Target, a glutaredoxin-like domain (DUF836): MTTLTLIGKPDCHLCDVASEVIDAVIAELPDAAAEQIEIVEASIKDDPALYELWWEKIPVVLIDGELHAHWRVSPDRLRAALEESVRTVAQSDQKESK

Starting minibinder, 79 residues: MKSKEEILKEAEELYNKYKDKEDDEEATEEFSDKWSELVRENFDGESLELVKKLMLEADDDDAILSAYKVIVEALKKLS

Folding the sequences together gives this model.
């Protein structure tokens, strides 16, 4: 499972643009790959820790907790990073135990 | 320490260097790093909290212009 986190704020045009890019890129992926991606949205308005970490850079896109992009998101770079993440996870032994 | 006028001049120089490079990921990261240094070197305590507030309220489709405008507005309010 690949986790994409979008950290934003209220009334944020660049956040809306980033969200649209993310949605478009995921829609272009094969269904099997898209099913391996979890999207998490968070706002600095609701989380003081996120505010202190990221106030300079909103919107922020993390892939598996690592900074991928901030302010603007390149569709081509995002697609490449997501495909690489999904491929790596698919090739690795996934821990699926409960 | 740096005066309001010196801070403003540095911010303007930084903006002018990068203003047409928003689509260049490497240039944008360079701008972001230098902008952060300028802010943290010259704003602290209440003045830094004002910069943070203005960044939170900023809503512009040009992040480099927006970051520049935040410094200009912060200095204007701190008179």
């Amino acid at each position: 499972m690949t986790t994409l986190t979008l950290i934003g704020k209220p009334d944020c045009h660049l956040c809306d643009v980033a969200s649209e890019v993310i949605d478009a890129v995921i829609a272009e992926l094969p269904d099997a790959a898209a099913e391996q991606i979890e999207i998490v949205e968070a706002s600095i308005k609701d989380d003081p820790a996120l505010y202190e970490l990221w106030w300079e850079k909103i919107p922020v896109v993390l892939i598996d907790g690592e900074l991928h992009a901030h302010w603007r998101v390149s569709p081509d770079r995002l697609r490449a990073a997501l495909e690489e993440s999904v491929r790596t996870v698919a090739q690795s032994d996934q821990k699926e135990s409960k | 320490m740096k005066s309001k006028e010196e801070i403003l001049k540095e911010a303007e120089e930084l903006y002018n260097k990068y203003k047409d490079k928003e689509d260049d990921e490497e240039a944008t990261e360079e701008f972001s790093d230098k902008w952060s240094e300028l802010v943290r070197e010259n704003f602290d305590g209440e003045s830094l909290e004002l910069v943070k507030k203005l960044m939170l309220e900023a809503d512009d489709d040009d992040a480099i212009l927006s970051a520049y405008k935040v410094i200009v507005e912060a200095l204007k309010k701190l008179s």

The site centred on two target loop tryptophans, Trp55 and Trp71, bordered by charged residues including Lys9, Glu56, Arg72 and Arg77. The binder covered it with helices 2, 3 and 4, while the loop between the last two reached target His13. All structures and binding effects described here were computed, not measured.

## Round 1

Mutating binder threonine 28 to isoleucine, phenylalanine 31 to leucine and serine 36 to arginine was predicted to weaken binding. On helix 2, Ile28 and Leu31 still rested against target Trp71. Arg36 replaced a hydrogen bond to target Glu56 with a salt bridge, but approached target Lys57, whose like charge may have offset the gain. The starting design remained the incumbent, the best so far.

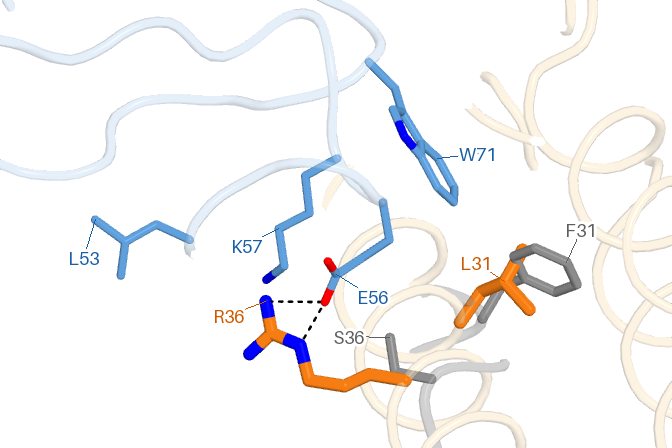
Serine 36 to arginine and phenylalanine 31 to leucine (old gray, new orange), with target Glu56, Lys57 and Trp71 (blue). Here and below, any dashes link polar atoms that lie close in one sampled model; the text follows the consensus of the predictions, so the two can differ.

## Round 2

Changing arginine 40 to tyrosine, lysine 53 to threonine and methionine 55 to isoleucine was expected to give a weaker binder. The variant could not be placed reliably. Losing Arg40's salt bridge to target Glu56, or Met55's fit against target Trp55 and Glu56, may have contributed.

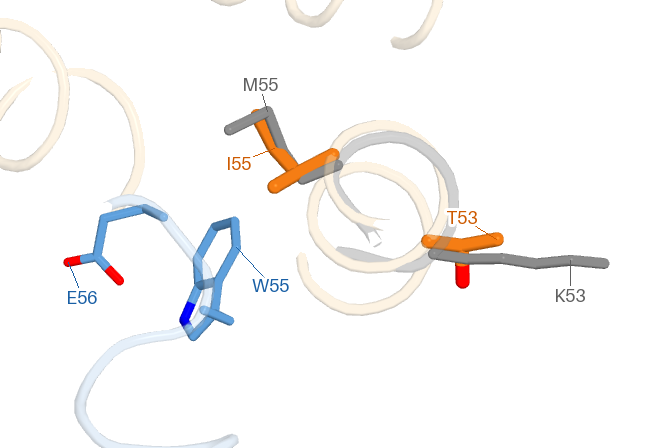
Methionine 55 to isoleucine and lysine 53 to threonine, with target Trp55 and Glu56.

## Round 3

A variant combining aspartate 23 to glutamate, arginine 40 to leucine and lysine 52 to tryptophan was predicted to bind far more weakly. Its position was uncertain, but neutral side chains could not have preserved the salt bridges from Arg40 and Lys52 to target Glu56 and Glu52.

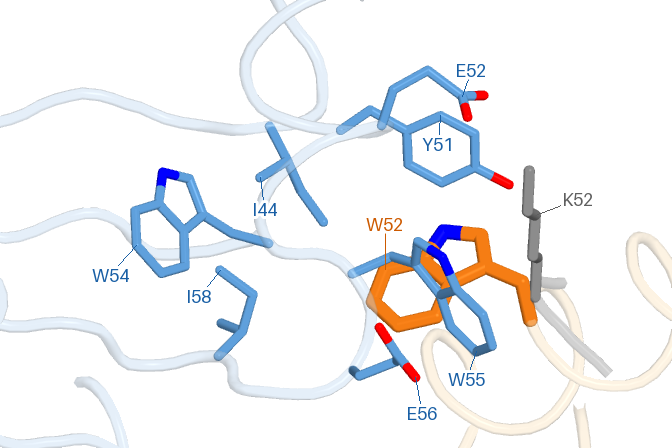
Lysine 52 to tryptophan, overlaid on the incumbent's pose, with target Tyr51, Glu52 and Trp55.

## Round 4

Glutamate 22 to aspartate, arginine 40 to phenylalanine and methionine 55 to tyrosine together weakened predicted binding. Both new rings lay against target Trp55, and Tyr55 hydrogen-bonded to target Trp71 and the Glu56 backbone. However, that glutamate lost its bonds to binder Arg40 and Ser36, suggesting that aromatic packing was a poor substitute for polar partners.

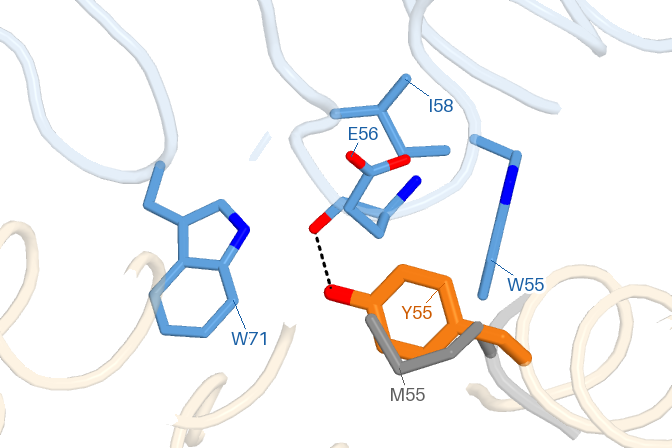
Methionine 55 to tyrosine, with target Trp55, Glu56 and Trp71.

## Round 5

With glutamate 25 to tyrosine, aspartate 59 to asparagine and aspartate 61 to methionine, the design was predicted to bind more tightly. Tyr25 on helix 2 lay along target Arg72, Val73 and Ser74, while binder Glu29 took over the salt bridge to target Arg77.

In the loop, Asn59 kept a hydrogen bond to the target's His13 backbone and added others to that side chain and the Asp11 backbone. An amide can donate hydrogen bonds, which a charged aspartate cannot. Met61 preserved contacts with target His13 and Arg72. All three mutations were carried forward.

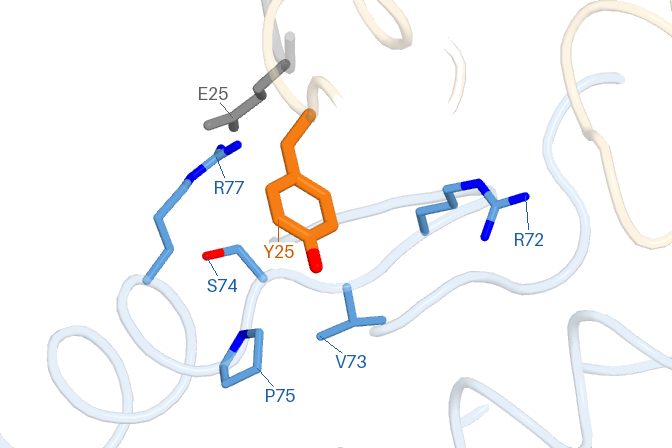
Glutamate 25 to tyrosine, with target Arg72, Val73, Ser74 and Arg77.

## Round 6

Mutating glutamate 22 to asparagine, tyrosine 25 to valine and arginine 40 to tyrosine was predicted to weaken binding. Asn22 retained a backbone hydrogen bond to target Arg72, but Val25 reached only target Ser74. Tyr40 hydrogen-bonded to target Trp55, giving up the Glu56 salt bridge, again a plausible cost.

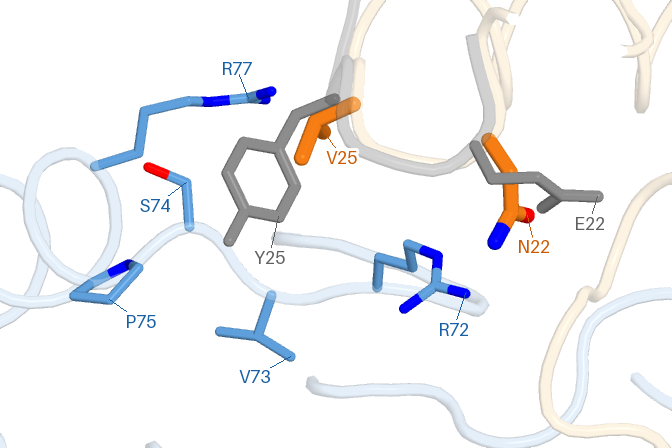
Tyrosine 25 to valine and glutamate 22 to asparagine, with target Arg72 and Ser74.

## Round 7

The variant with tryptophan 35 to tyrosine, alanine 58 to aspartate and alanine 67 to serine was expected to be a weaker binder. Trp35 had covered target Trp55 and Glu56, whereas the smaller tyrosine only grazed Glu56. Polar Ser67 nearly lost contact with target Trp71. Poorer burial of both target tryptophans was a likely explanation.

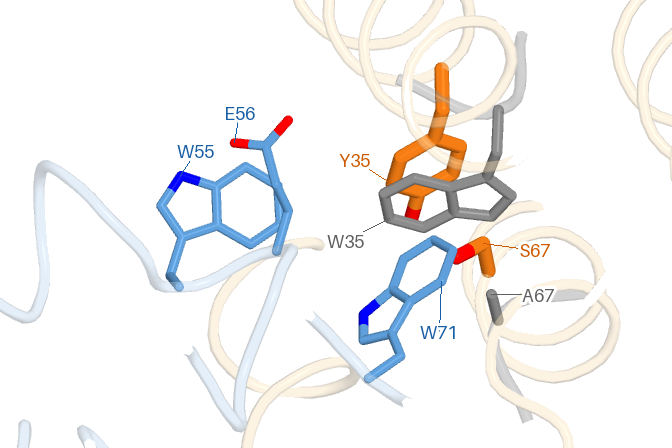
Tryptophan 35 to tyrosine and alanine 67 to serine, with target Trp55, Glu56 and Trp71.

## Round 8

Threonine 28 to alanine, asparagine 59 to aspartate and alanine 63 to glutamate were together predicted to weaken binding greatly. Asp59 lost the hydrogen bonds to target Asp11 and His13. Binder positions 28 and 63 both gave up packing against target Trp71, whose ring probably made a poor neighbour for a carboxylate.

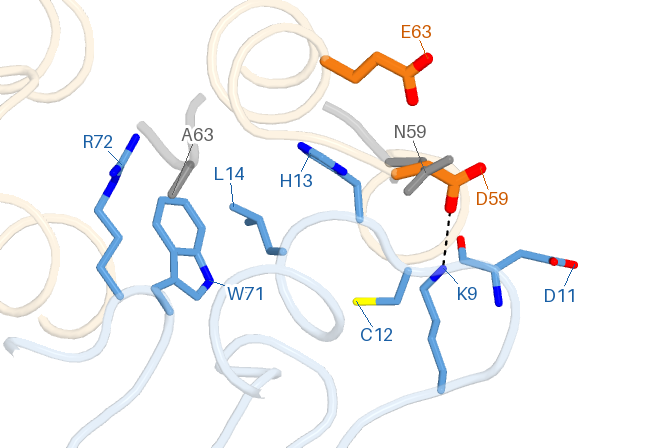
Asparagine 59 to aspartate and alanine 63 to glutamate, with target Asp11, His13 and Trp71.

## Round 9

Changing tryptophan 35 to leucine, alanine 58 to glutamate and asparagine 59 to arginine was expected to yield a much weaker binder. Leu35 lost hold of target Trp55 and Glu56, and the backbones of Glu58 and Met55 released target Lys9. The long Arg59 reached the target's Cys12 and Trp55 backbone, abandoning the asparagine's hydrogen-bond network.

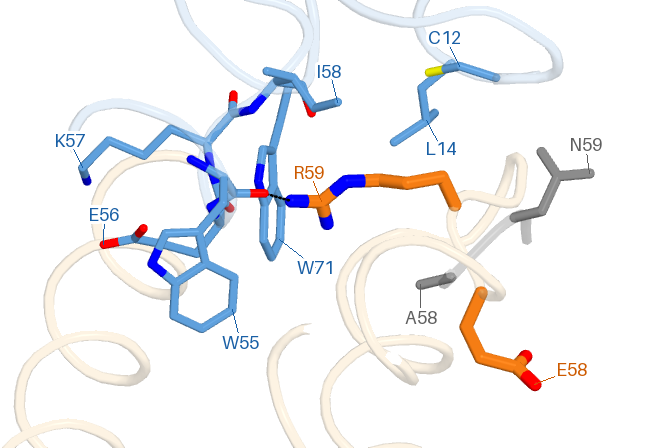
Asparagine 59 to arginine and alanine 58 to glutamate, with target Cys12 and Trp55.

## Round 10

With tyrosine 25 to aspartate, valine 51 to tryptophan and alanine 63 to leucine, the design was predicted to bind far more weakly. No dependable arrangement emerged to explain why. Val51 and Ala63 had sat against target Trp55 and Trp71, so larger replacements may have crowded those rings.

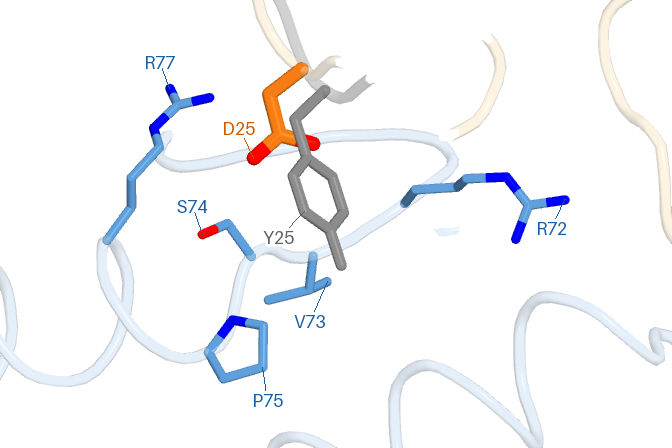
Tyrosine 25 to aspartate, overlaid on the incumbent's pose, with target Arg72, Val73 and Ser74.

## Round 11

Aspartate 23 to glutamate, tyrosine 25 to valine and alanine 63 to proline were together predicted to strengthen binding. Ala63 had touched only target Trp71, while proline's compact ring, well suited to the start of a helix, also met target Leu14 and Arg72. Val25 lay against target Arg72 and Ser74, and binder Glu22 gained a salt bridge to that arginine, which Glu23 merely brushed. Since Val25 had also appeared in round 6, proline seemed the likelier contributor, though it was not tested alone. This variant became the incumbent.

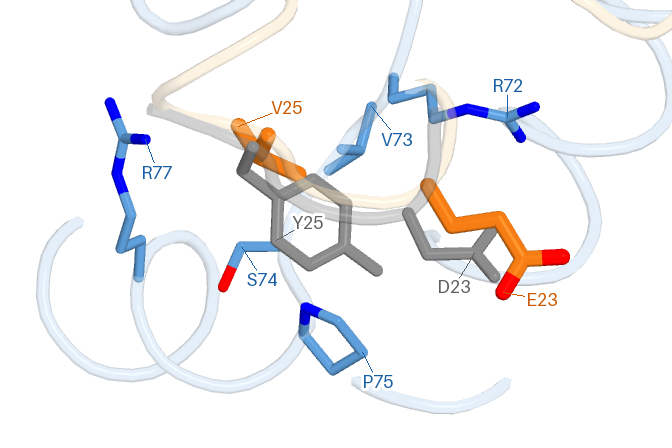
Tyrosine 25 to valine and aspartate 23 to glutamate, with target Arg72 and Ser74.

## Round 12

Mutating methionine 55 to arginine, methionine 61 to glutamate and serine 66 to aspartate sharply weakened predicted binding. Arg55 brought positive charge close to target Lys9, and Glu61 surrendered methionine's packing against target His13 and Val17. Position 66 stayed off the interface, so charge at the two methionine sites was the more probable cause.

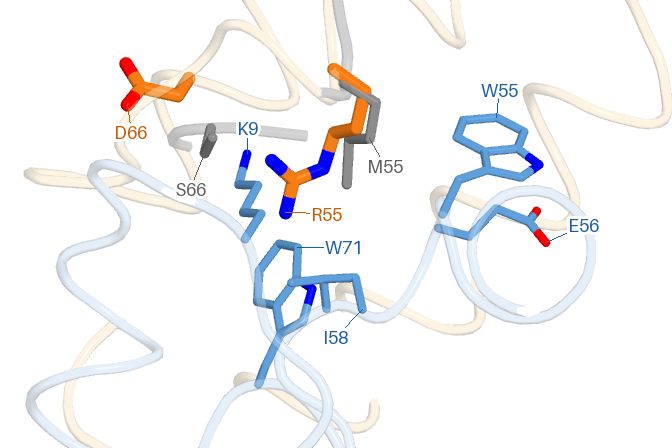
Methionine 55 to arginine and serine 66 to aspartate, with target Lys9, Trp55 and Trp71.

## Round 13

A design with glutamate 23 to tyrosine, glutamate 29 to glutamine and aspartate 62 to glutamate was expected to be a far weaker binder. Tyr23 met target Arg72, and Gln29 exchanged a salt bridge with target Arg77 for hydrogen bonds to the target backbone at His70 and Arg72. Binder Glu22 also lost its salt bridge, and Asn59 one hydrogen bond. These trades only partly explained so large a drop.

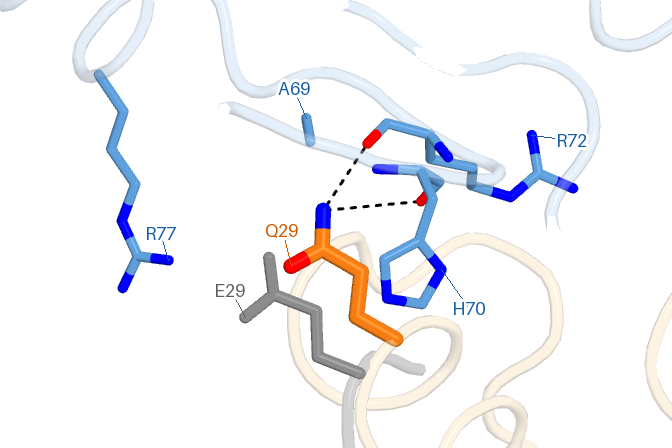
Glutamate 29 to glutamine, with target His70, Arg72 and Arg77.

## Round 14

Changing lysine 21 to aspartate, methionine 61 to aspartate and proline 63 to alanine was predicted to weaken binding. The latter two restored starting residues, removing packing against target Val17, Leu14 and Arg72. As position 21 made no lasting contact, this supported a role for Met61, Pro63 or both.

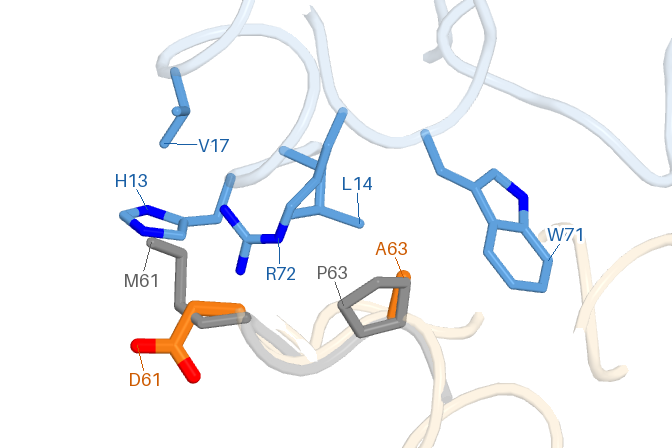
Methionine 61 to aspartate and proline 63 to alanine, with target Leu14, Val17 and Arg72.

## Round 15

With lysine 21 to glycine, glutamate 22 to glutamine and glutamate 26 to aspartate, the design was predicted to bind more tightly. Gln22 held target Arg72 through a side-chain hydrogen bond in place of the salt bridge. Asp26 paired with target Arg77, which Glu26 had scarcely touched, and binder Glu29 shifted to target His70. Gly21 had no steady partner but may have eased the loop's turn. All three were kept.

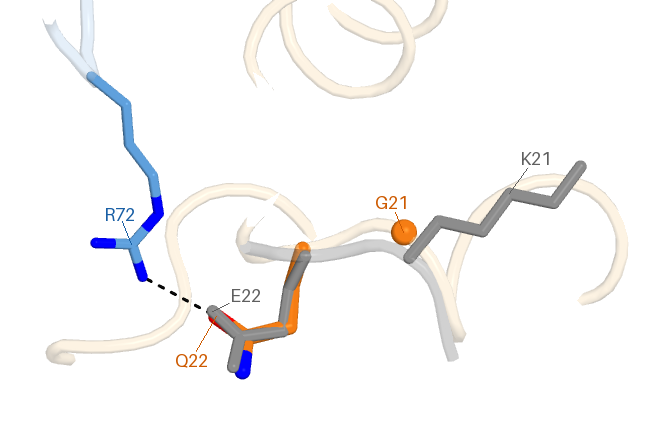
Glutamate 22 to glutamine and lysine 21 to glycine, with target Arg72.

## Round 16

Valine 25 to phenylalanine, glutamate 29 to serine and lysine 52 to leucine were together expected to make a much weaker binder. Phe25 gained no partners over valine, and short Ser29 hardly reached target His70. Leu52 touched target Tyr51 and Trp55 but forfeited the salt bridge to target Glu52, possibly an important loss.

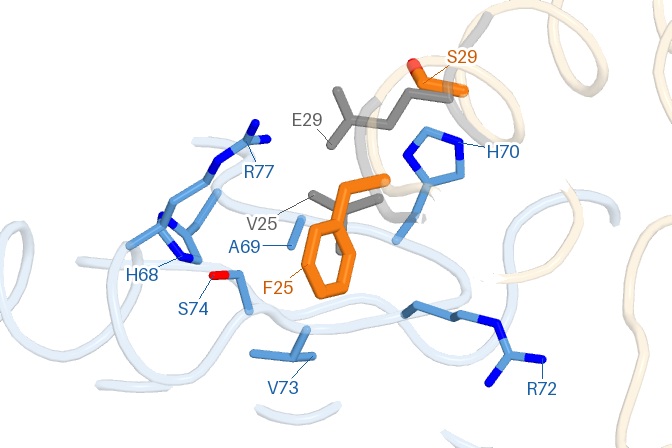
Valine 25 to phenylalanine and glutamate 29 to serine, with target His70, Arg72 and Ser74.

## What the predictions favored

The best design came from round 15 and accumulated the mutations of rounds 5, 11 and 15, with valine superseding tyrosine at position 25. It was predicted to bind far more tightly than the start, with a confidently modelled interface.

Final minibinder: MKSKEEILKEAEELYNKYKDGQEDVDATEEFSDKWSELVRENFDGESLELVKKLMLEANDMDPILSAYKVIVEALKKLS

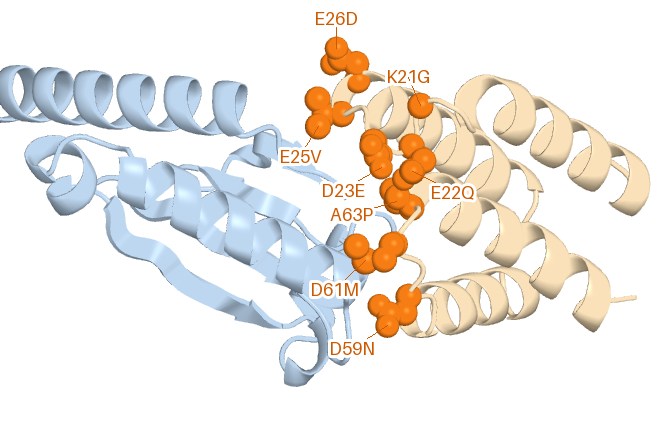
The final complex, with the target pale blue, the binder pale orange and side chains that differ from the start as orange spheres.

Because mutations came in threes, preferences at single positions remained inferences. The predictions favored nonpolar cover for the target's tryptophans: binder Trp35, Leu48, Val51 and Met55 over target Trp55, and binder Phe31, Pro63 and Ala67 against target Trp71. Near target His13, they favored an amide at binder position 59 and a flexible nonpolar chain at 61.

Around this core, they favored positive Arg40 and Lys52 opposite target Glu56 and Glu52, an acid such as Asp26 facing target Arg77, and hydrogen-bonding Gln22 beside target Arg72. They argued against making binder positions 40 or 52 hydrophobic, shrinking Trp35, placing charge at 55, 58, 59 or 61, and putting long or bulky side chains at 51 or 63.